The site on translation initiation factor IF-3 from Chitinophagaceae sets a mixed chemical problem. IF-3 helps bacteria begin protein synthesis. Target Arg55, Lys95, Lys109 and Lys113 carry positive charge, Val57, Ile85, Val89 and Val93 are greasy, and the loop from Pro87 to Pro91 offers polar backbone and the acid Asp90. A binder must satisfy all three characters at once. Structures and binding outcomes alike are computer estimates drawn from predicted interfaces; none has been measured.

Target sequence: MTAPQNPGGGFSRPPGNNPRPPFSGPRRDGFRGKLPPRKEPEHRINNLIRSPQVRLVGDNVEVGIYSIQEAIRLSQEQGLDLVEISPNVDPPVCKIIDYNKFLYDKKKKEKEKKRKNF

The starting binder is a 94-residue minibinder. Its first and third helices and the loop before the third helix supply the contacts, and it is the first incumbent, the design each trial must beat.

Starting binder sequence: GPSPEEILERIGENLYQSVKAEYLARFKTEEAKARFEELAAEFRARFEEAKARRARGEDVKEFLPGAEDLEDMMYAFLEKLAEIYREVKAEEAQ

Modelled complex:
Amino acid sequence: MTAPQNPGGGFSRPPGNNPRPPFSGPRRDGFRGKLPPRKEPEHRINNLIRSPQVRLVGDNVEVGIYSIQEAIRLSQEQGLDLVEISPNVDPPVCKIIDYNKFLYDKKKKEKEKKRKNF
Amino acid sequence: GPSPEEILERIGENLYQSVKAEYLARFKTEEAKARFEELAAEFRARFEEAKARRARGEDVKEFLPGAEDLEDMMYAFLEKLAEIYREVKAEEAQ
Repeated sequence: MTAPQNPGGGFSRPPGNNPRPPFSGPRRDGFRGKLPPRKEPEHRINNLIRSPQVRLVGDNVEVGIYSIQEAIRLSQEQGLDLVEISPNVDPPVCKIIDYNKFLYDKKKKEKEKKRKNF
Repeated sequence: GPSPEEILERIGENLYQSVKAEYLARFKTEEAKARFEELAAEFRARFEEAKARRARGEDVKEFLPGAEDLEDMMYAFLEKLAEIYREVKAEEAQ
């Protein structure tokens, strides 16, 4: 058997037999990153939109009904996101906007409203 | 020029009328169309009251949950209109 009899250190030689942390340095992500938030993002965007058609609104599109494929193409041409604003309207109402900026602006408005109600 | 809120209200009104007309065209019976128009008009009146209350600085979350500003209120209104459509359509199918 390899090693253990003679060189006593045969098995102690392979570094892989030392205990590795079974926990892969995941304190940074181990209990926050592995458990996604229970809530989905507030809006479906891009390929997460489930409807085969959407109603586009806004000043950067011709308002109307588009296939999901065409709506995504239009958003990519502008370097923006297709964002589902009203998911339960048929077809869903969507905008072509920068989603991160949209979320930032929405949070800013919420803070300003709370301070005005002071 | 018109204020941003006036522009938004005009866009919202055009969108509302377009969506309402599309839903009306999907009903098979005049009874269902009349029912839908009645419920839609009742909710429209609540929406207009909610806008007036918001303009006075009052909380409107009870009327339009999730509505943080005028644009959100308009989308919430469209969502409710879709809900009304589905309810009447289901009744028509019985």

Trial 1: M74F

Problem: Binder Met74 lies on helix 3 and has no steady contact with the target. Is M74F, which swaps a flexible greasy side chain for an aromatic ring, a gain-of-affinity substitution?

Solution: No, predicted affinity is about unchanged, and the incumbent stays. Phe74 finds no steady target contact either. Both side chains are hydrophobic, so the replacement probably changes little that the target can feel.

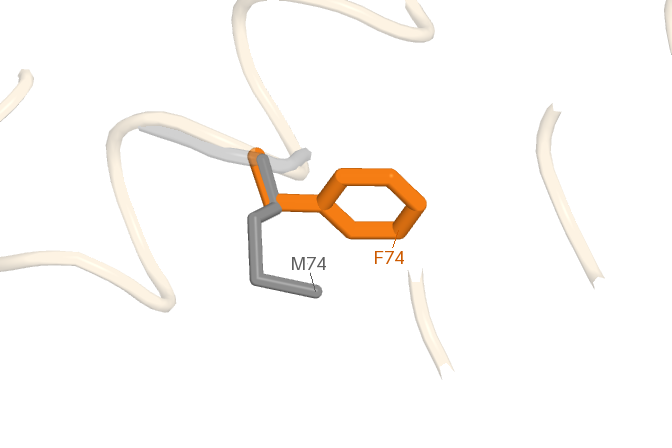
Close-up of M74F, the old binder laid onto the new pose, with the old side chain gray and the new one orange; target residues are blue in these views, but none is close enough to be drawn. Each close-up shows one of several predicted models, with close polar atoms joined by dashes; the text follows the consensus of the predictions, so the two can differ.

Trial 2: D72E

Problem: Binder Asp72, on helix 3, makes no steady target contact. Would D72E, which keeps the negative charge on a longer side chain, tighten or loosen the grip on the target?

Solution: Neither, likely: the prediction is about level, so the incumbent stays. Glu72 does form a salt bridge with target Lys109, perhaps thanks to its extra length. Yet a new contact in the model brings no predicted benefit here.

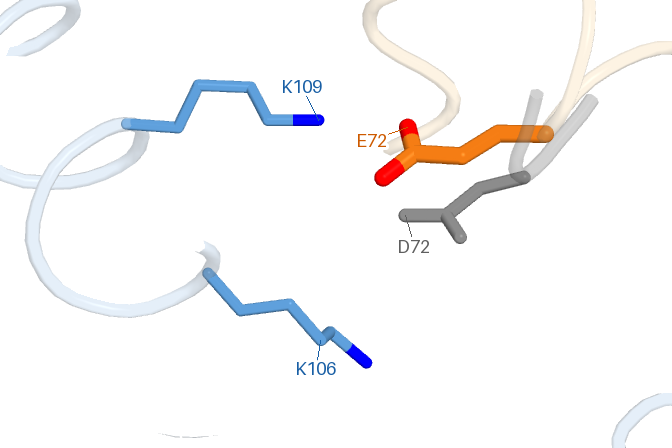
Close-up of D72E, with target Lys106 and Lys109.

Trial 3: E71W

Problem: Binder Glu71, on helix 3, forms a salt bridge with target Lys95. Would E71W, which trades the acid for a large aromatic, be a gain or a loss for binding to the target?

Solution: A loss, and a large one by prediction; the incumbent stays. The model cannot place the variant reliably, so its new contacts can't be read. Trp carries no negative charge to pair with Lys95, which is the likely reason.

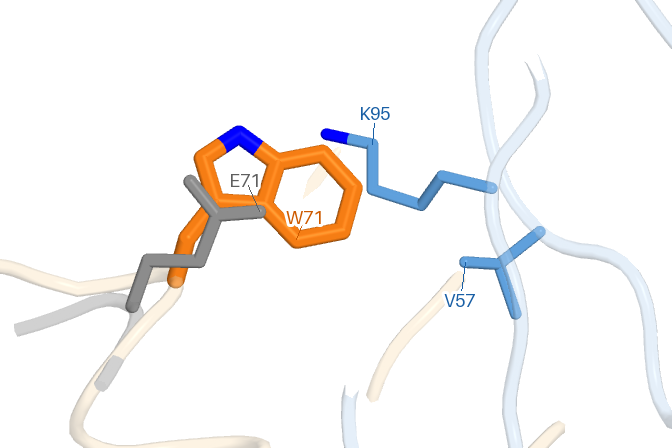
Close-up of E71W, with target Val57 and Lys95.

Trial 4: E79Y

Problem: Binder Glu79, on helix 3, rests against target Ser86 and Asn88, and hydrogen-bonds to both the backbone and side chain of Asn88. Assuming the E79Y variant were built, would it beat the incumbent at binding the target?

Solution: Probably not; it is predicted to fall far short, and the incumbent stays. No dependable pose emerges for Tyr79. The replacement removes the carboxylate that serves Asn88, and this loss plausibly outweighs anything a ring can add.

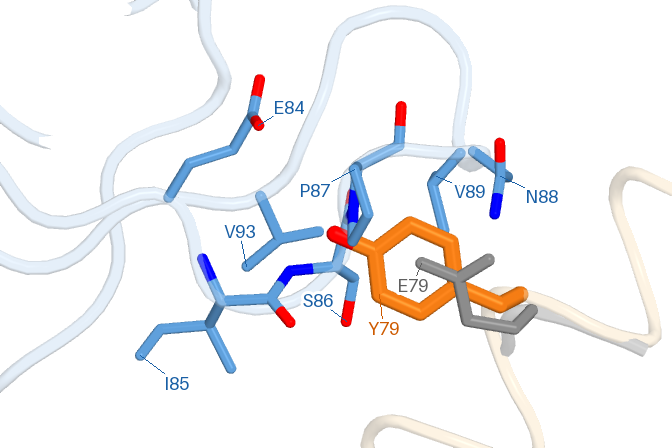
Close-up of E79Y, the variant laid onto the earlier design's pose, with target Glu84, Ile85, Ser86, Pro87, Asn88, Val89 and Val93.

Trial 5: T29S

Problem: Binder Thr29 sits in a loop, without steady target contact. Is T29S, which removes one methyl group and keeps the hydroxyl, a gain-of-affinity substitution?

Solution: Yes, predicted affinity improves, and the T29S design becomes the incumbent. Ser29 itself still has no steady target contact. Elsewhere, binder Glu68 now lies against target Lys113 and binder Ala82 against target Val89. How so small a change at position 29 would cause this, the contacts don't say.

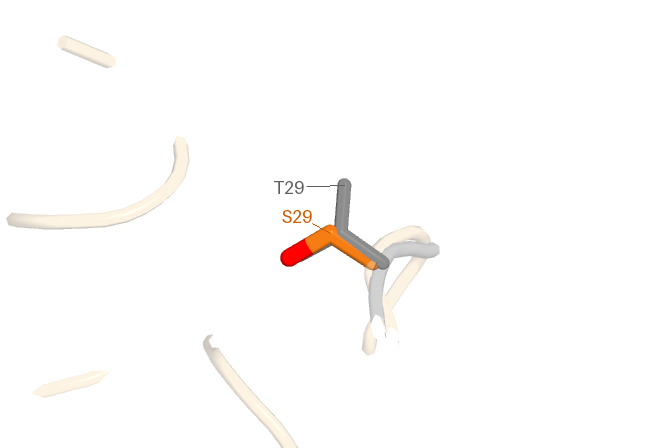
Close-up of T29S; no target residue is close enough to be drawn.

Trial 6: E83Y

Problem: Binder Glu83, on helix 3, has no steady target contact. Would E83Y, which replaces an acid with a bulky aromatic, tighten or loosen the grip on the target?

Solution: Loosen it, by prediction, so the incumbent stays. Tyr83 has no steady target contact either, and the contacts leave the drop unexplained. Losing a negative charge near so basic a target may contribute.

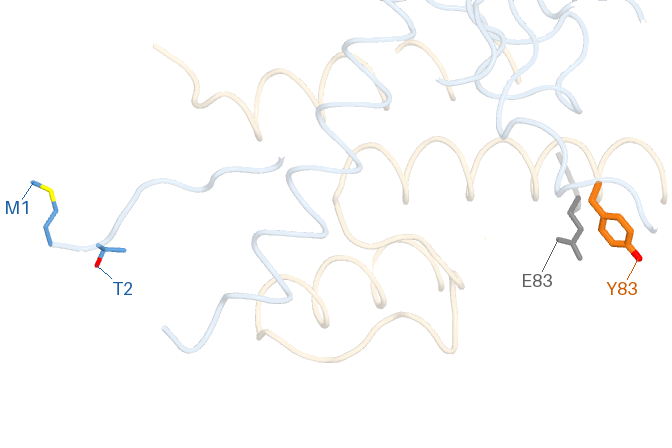
Close-up of E83Y, with target Met1 and Thr2.

Trial 7: E22W/Y23F/E79V

Problem: On helix 1, binder Glu22 forms a salt bridge with target Arg55, and the side chain of Tyr23 hydrogen-bonds to the backbone of target Asp90. On helix 3, Glu79 holds Asn88. Would E22W/Y23F/E79V be a gain or a loss for binding to the target?

Solution: A loss, predicted to be large; the incumbent stays. The model gives no trustworthy pose. Together the replacements remove two acids and the Tyr23 hydroxyl, so several polar contacts probably go at once. The trial cannot say which loss matters most.

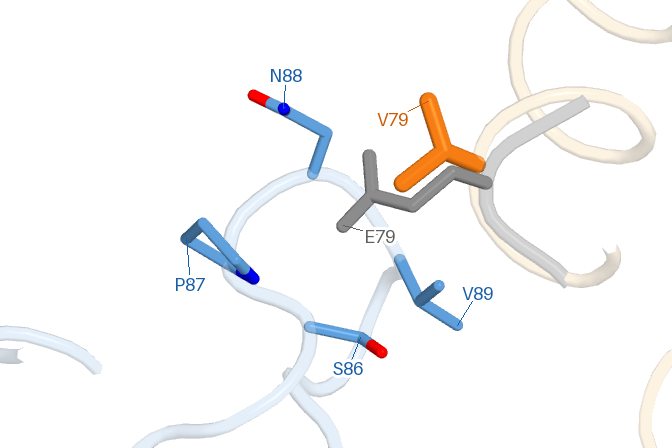
Close-up of E79V, the variant laid onto the earlier design's pose, with target Ser86, Pro87, Asn88 and Val89.

Trial 8: L15E

Problem: Binder Leu15, on helix 1, rests against target Arg55 and Val57. Assuming the L15E variant were built, with an acid in place of a greasy side chain, would it beat the incumbent at binding the target?

Solution: Probably not; it is predicted to fall far short, and the incumbent stays. The pose is unreliable. An acid might seem to suit Arg55, but a charged group is a poor partner for Val57, which likely explains the drop.

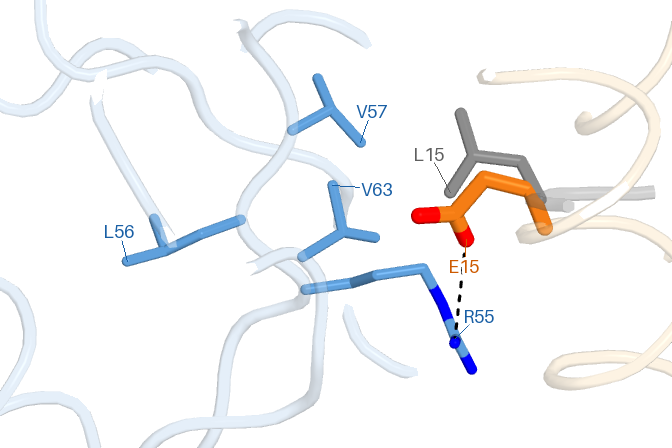
Close-up of L15E, with target Arg55, Leu56, Val57 and Val63.

Trial 9: A82M

Problem: Binder Ala82, on helix 3, nestles against target Val89. Is A82M, which offers a longer hydrophobic side chain, a gain-of-affinity substitution?

Solution: No, it is predicted to reduce affinity greatly, and the incumbent stays. No reliable pose is found. Met is as greasy as the site could ask, so the trouble is more likely its size where a small residue fits.

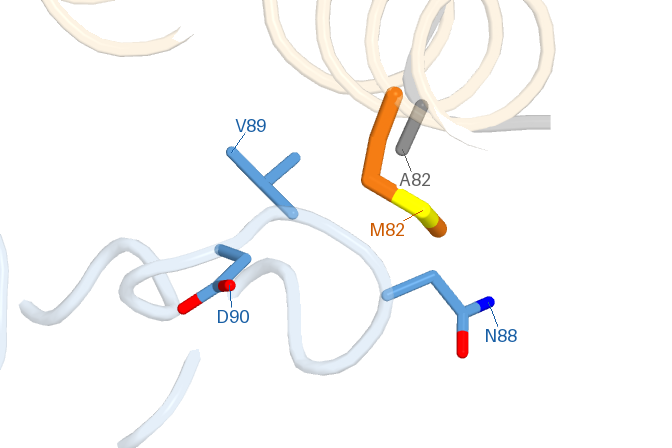
Close-up of A82M, with target Asn88, Val89 and Asp90.

Trial 10: E68Y

Problem: Binder Glu68, in the loop before helix 3, lies against target Glu110 and Lys113. Would E68Y, which gives up a negative charge for an aromatic ring, tighten or loosen the grip on the target?

Solution: Tighten it, by prediction, and the E68Y design becomes the incumbent. Tyr68 keeps both neighbors and adds target Lys109. Its larger surface probably helps, and a neutral side chain no longer sets an acid beside Glu110.

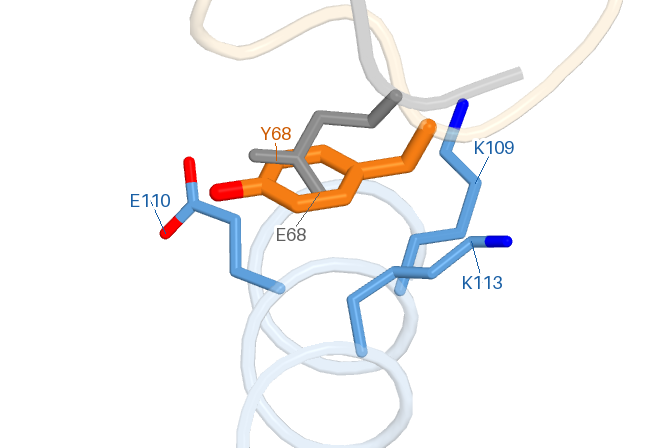
Close-up of E68Y, with target Lys109, Glu110 and Lys113.

Trial 11: R86Y

Problem: The side chain of binder Arg86, on helix 3, hydrogen-bonds to the backbone of target Asn88. Would R86Y, which swaps a long basic side chain for an aromatic one that can also hydrogen-bond, be a gain or a loss for binding to the target?

Solution: A loss, predicted to be large, so the incumbent stays. Yet Tyr86 keeps the hydrogen bond to Asn88, and binder Ser18 gains one to target Arg55. The listed contacts therefore don't explain the result.

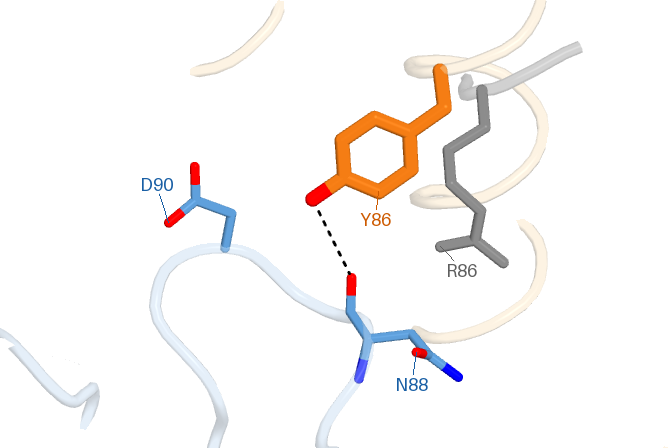
Close-up of R86Y, with target Asn88 and Asp90.

Trial 12: A76P

Problem: Binder Ala76 is on helix 3, away from any steady target contact, though the same helix carries many contact residues. Assuming the A76P variant were built, would it beat the incumbent at binding the target?

Solution: Probably not; it is predicted to fall far short, and the incumbent stays. Pro76 makes no steady target contact either. Proline disrupts helices, so the likely harm is to the scaffold that presents the neighboring side chains.

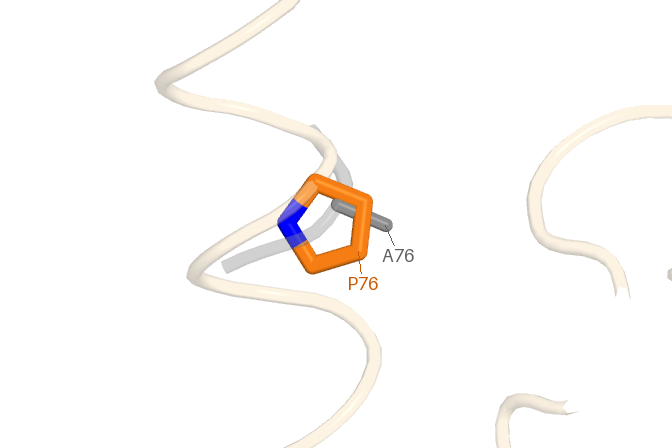
Close-up of A76P; no target residue is close enough to be drawn.

Trial 13: E22W/D69Y/R86T

Problem: Binder Glu22 pairs with target Arg55, loop residue Asp69 pairs with target Lys109, and Arg86 holds the backbone of Asn88. Is E22W/D69Y/R86T, which removes all three charges, a gain-of-affinity substitution?

Solution: No, it is predicted to reduce affinity greatly, and the incumbent stays. The model finds no dependable pose. Two salt bridges lose their acidic partner, a probable cause, but the three effects cannot be separated.

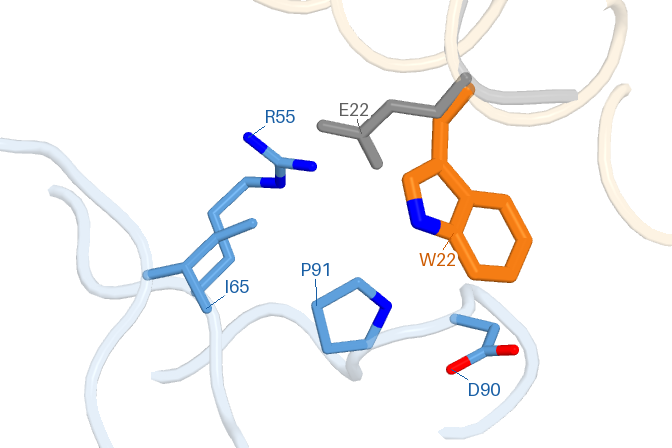
Close-up of E22W, the variant laid onto the earlier design's pose, with target Arg55, Ile65, Asp90 and Pro91.

Trial 14: V19I/A40V/K61D

Problem: Binder Val19, on helix 1, rests against target Val89. Ala40, on helix 2, has no steady target contact, and loop residue Lys61 only grazes target Asn117. Would V19I/A40V/K61D tighten or loosen the grip on the target?

Solution: Tighten it, by prediction, and this triple variant becomes the incumbent. Ile19 reaches Arg55 as well as Val89, Asp61 forms a salt bridge with target Lys113, and Val40 still has no steady contact. Extra greasy surface and a favorable charge pair are plausible reasons, but the credit is shared.

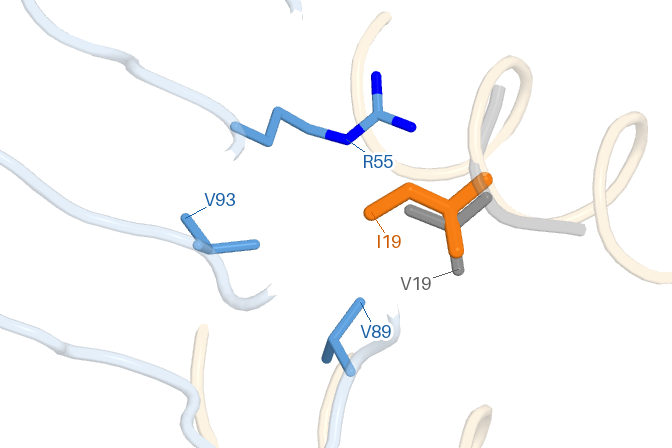
Close-up of V19I, with target Arg55, Val89 and Val93.

Trial 15: Y75F/L78D/E79L

Problem: All three residues are on binder helix 3. Tyr75 lies against target Ile85 and Lys95, Leu78 lightly brushes Val89 and Val93, and Glu79 holds Ser86 and Asn88. Would Y75F/L78D/E79L be a gain or a loss for binding to the target?

Solution: A loss, predicted to be large; the incumbent stays. The pose is not trustworthy. The replacements put an acid near two valines and a greasy side chain where Glu79 hydrogen-bonds, a likely mismatch on both counts, though neither is tested alone.

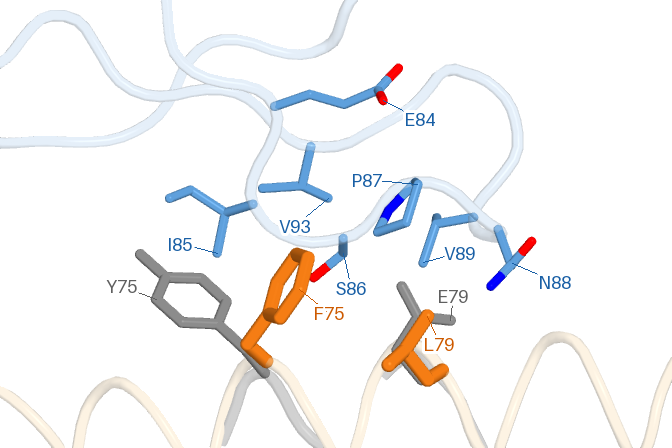
Close-up of Y75F and E79L, the variant laid onto the earlier design's pose, with target Glu84, Ile85, Ser86, Pro87, Asn88, Val89 and Val93.

Trial 16: R26K/E79Q/A82G

Problem: Binder Arg26, on helix 1, makes a salt bridge and a backbone hydrogen bond to target Asp90. Glu79 holds Asn88, and Ala82 rests on Val89. Assuming the R26K/E79Q/A82G variant were built, with three modest changes, would it beat the incumbent at binding the target?

Solution: Probably not; it is predicted to fall far short, and the incumbent stays. Lys26 keeps the salt bridge but loses the hydrogen bond. Gln79 still lies against Ser86 and Asn88, and now Pro87, without hydrogen-bonding to Asn88. Gly82 loses Val89. These losses together probably account for the drop, in unknown shares.

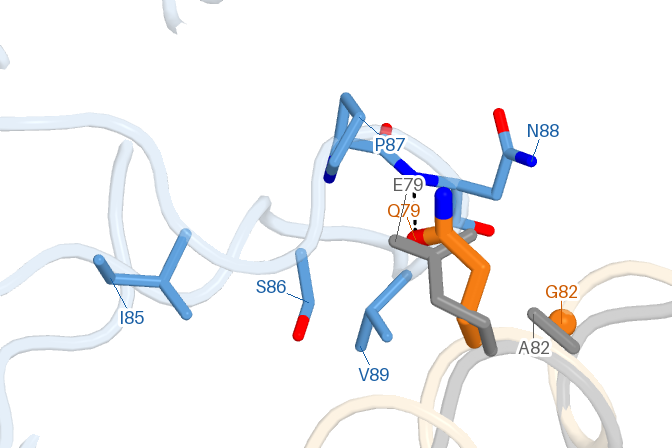
Close-up of E79Q and A82G, with target Ile85, Ser86, Pro87, Asn88 and Val89.

The best design overall is the one from trial 14, carrying V19I, T29S, A40V, K61D and E68Y. It is predicted to bind far better than the starting binder.

Final binder sequence: GPSPEEILERIGENLYQSIKAEYLARFKSEEAKARFEELVAEFRARFEEAKARRARGEDVDEFLPGAYDLEDMMYAFLEKLAEIYREVKAEEAQ

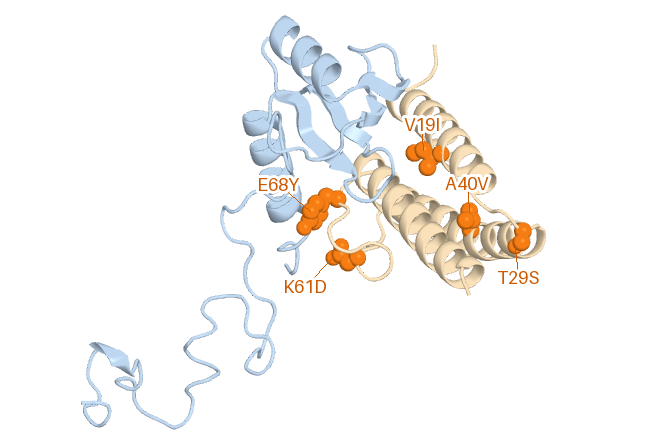
The whole final complex, target pale blue and binder pale orange, with the side chains that differ from the start as orange spheres.

What does this target want from a binder?

The predictions favor acids facing its basic residues: Glu71 toward Lys95 has support from a single replacement, while Glu22 toward Arg55 and Asp69 toward Lys109 were changed only in groups. Asp61 toward Lys113 arrives in a winning group. An acid is not best everywhere, though: at position 68, Tyr is favored over Glu.

At Asn88, they favor keeping Glu79. Tyr fails there alone, and Val, Leu and Gln fail in company. Arg86 also looks worth keeping, for reasons the contacts leave open. Near Asp90, Arg26 and Tyr23 are sensible to retain, though neither was tested alone.

Against the valines, they favor a greasy Leu15 and a small Ala82; Met is too much there, and Gly may be too little. Ile19 looks helpful, with its credit shared.

What to avoid is an acid at position 15, a proline within helix 3 at position 76, and large aromatics in place of Glu71 or Glu79. Positions without contacts still need care: Ser29 is favored and Tyr83 disfavored, while the replacements tried at 72 and 74 make little predicted difference.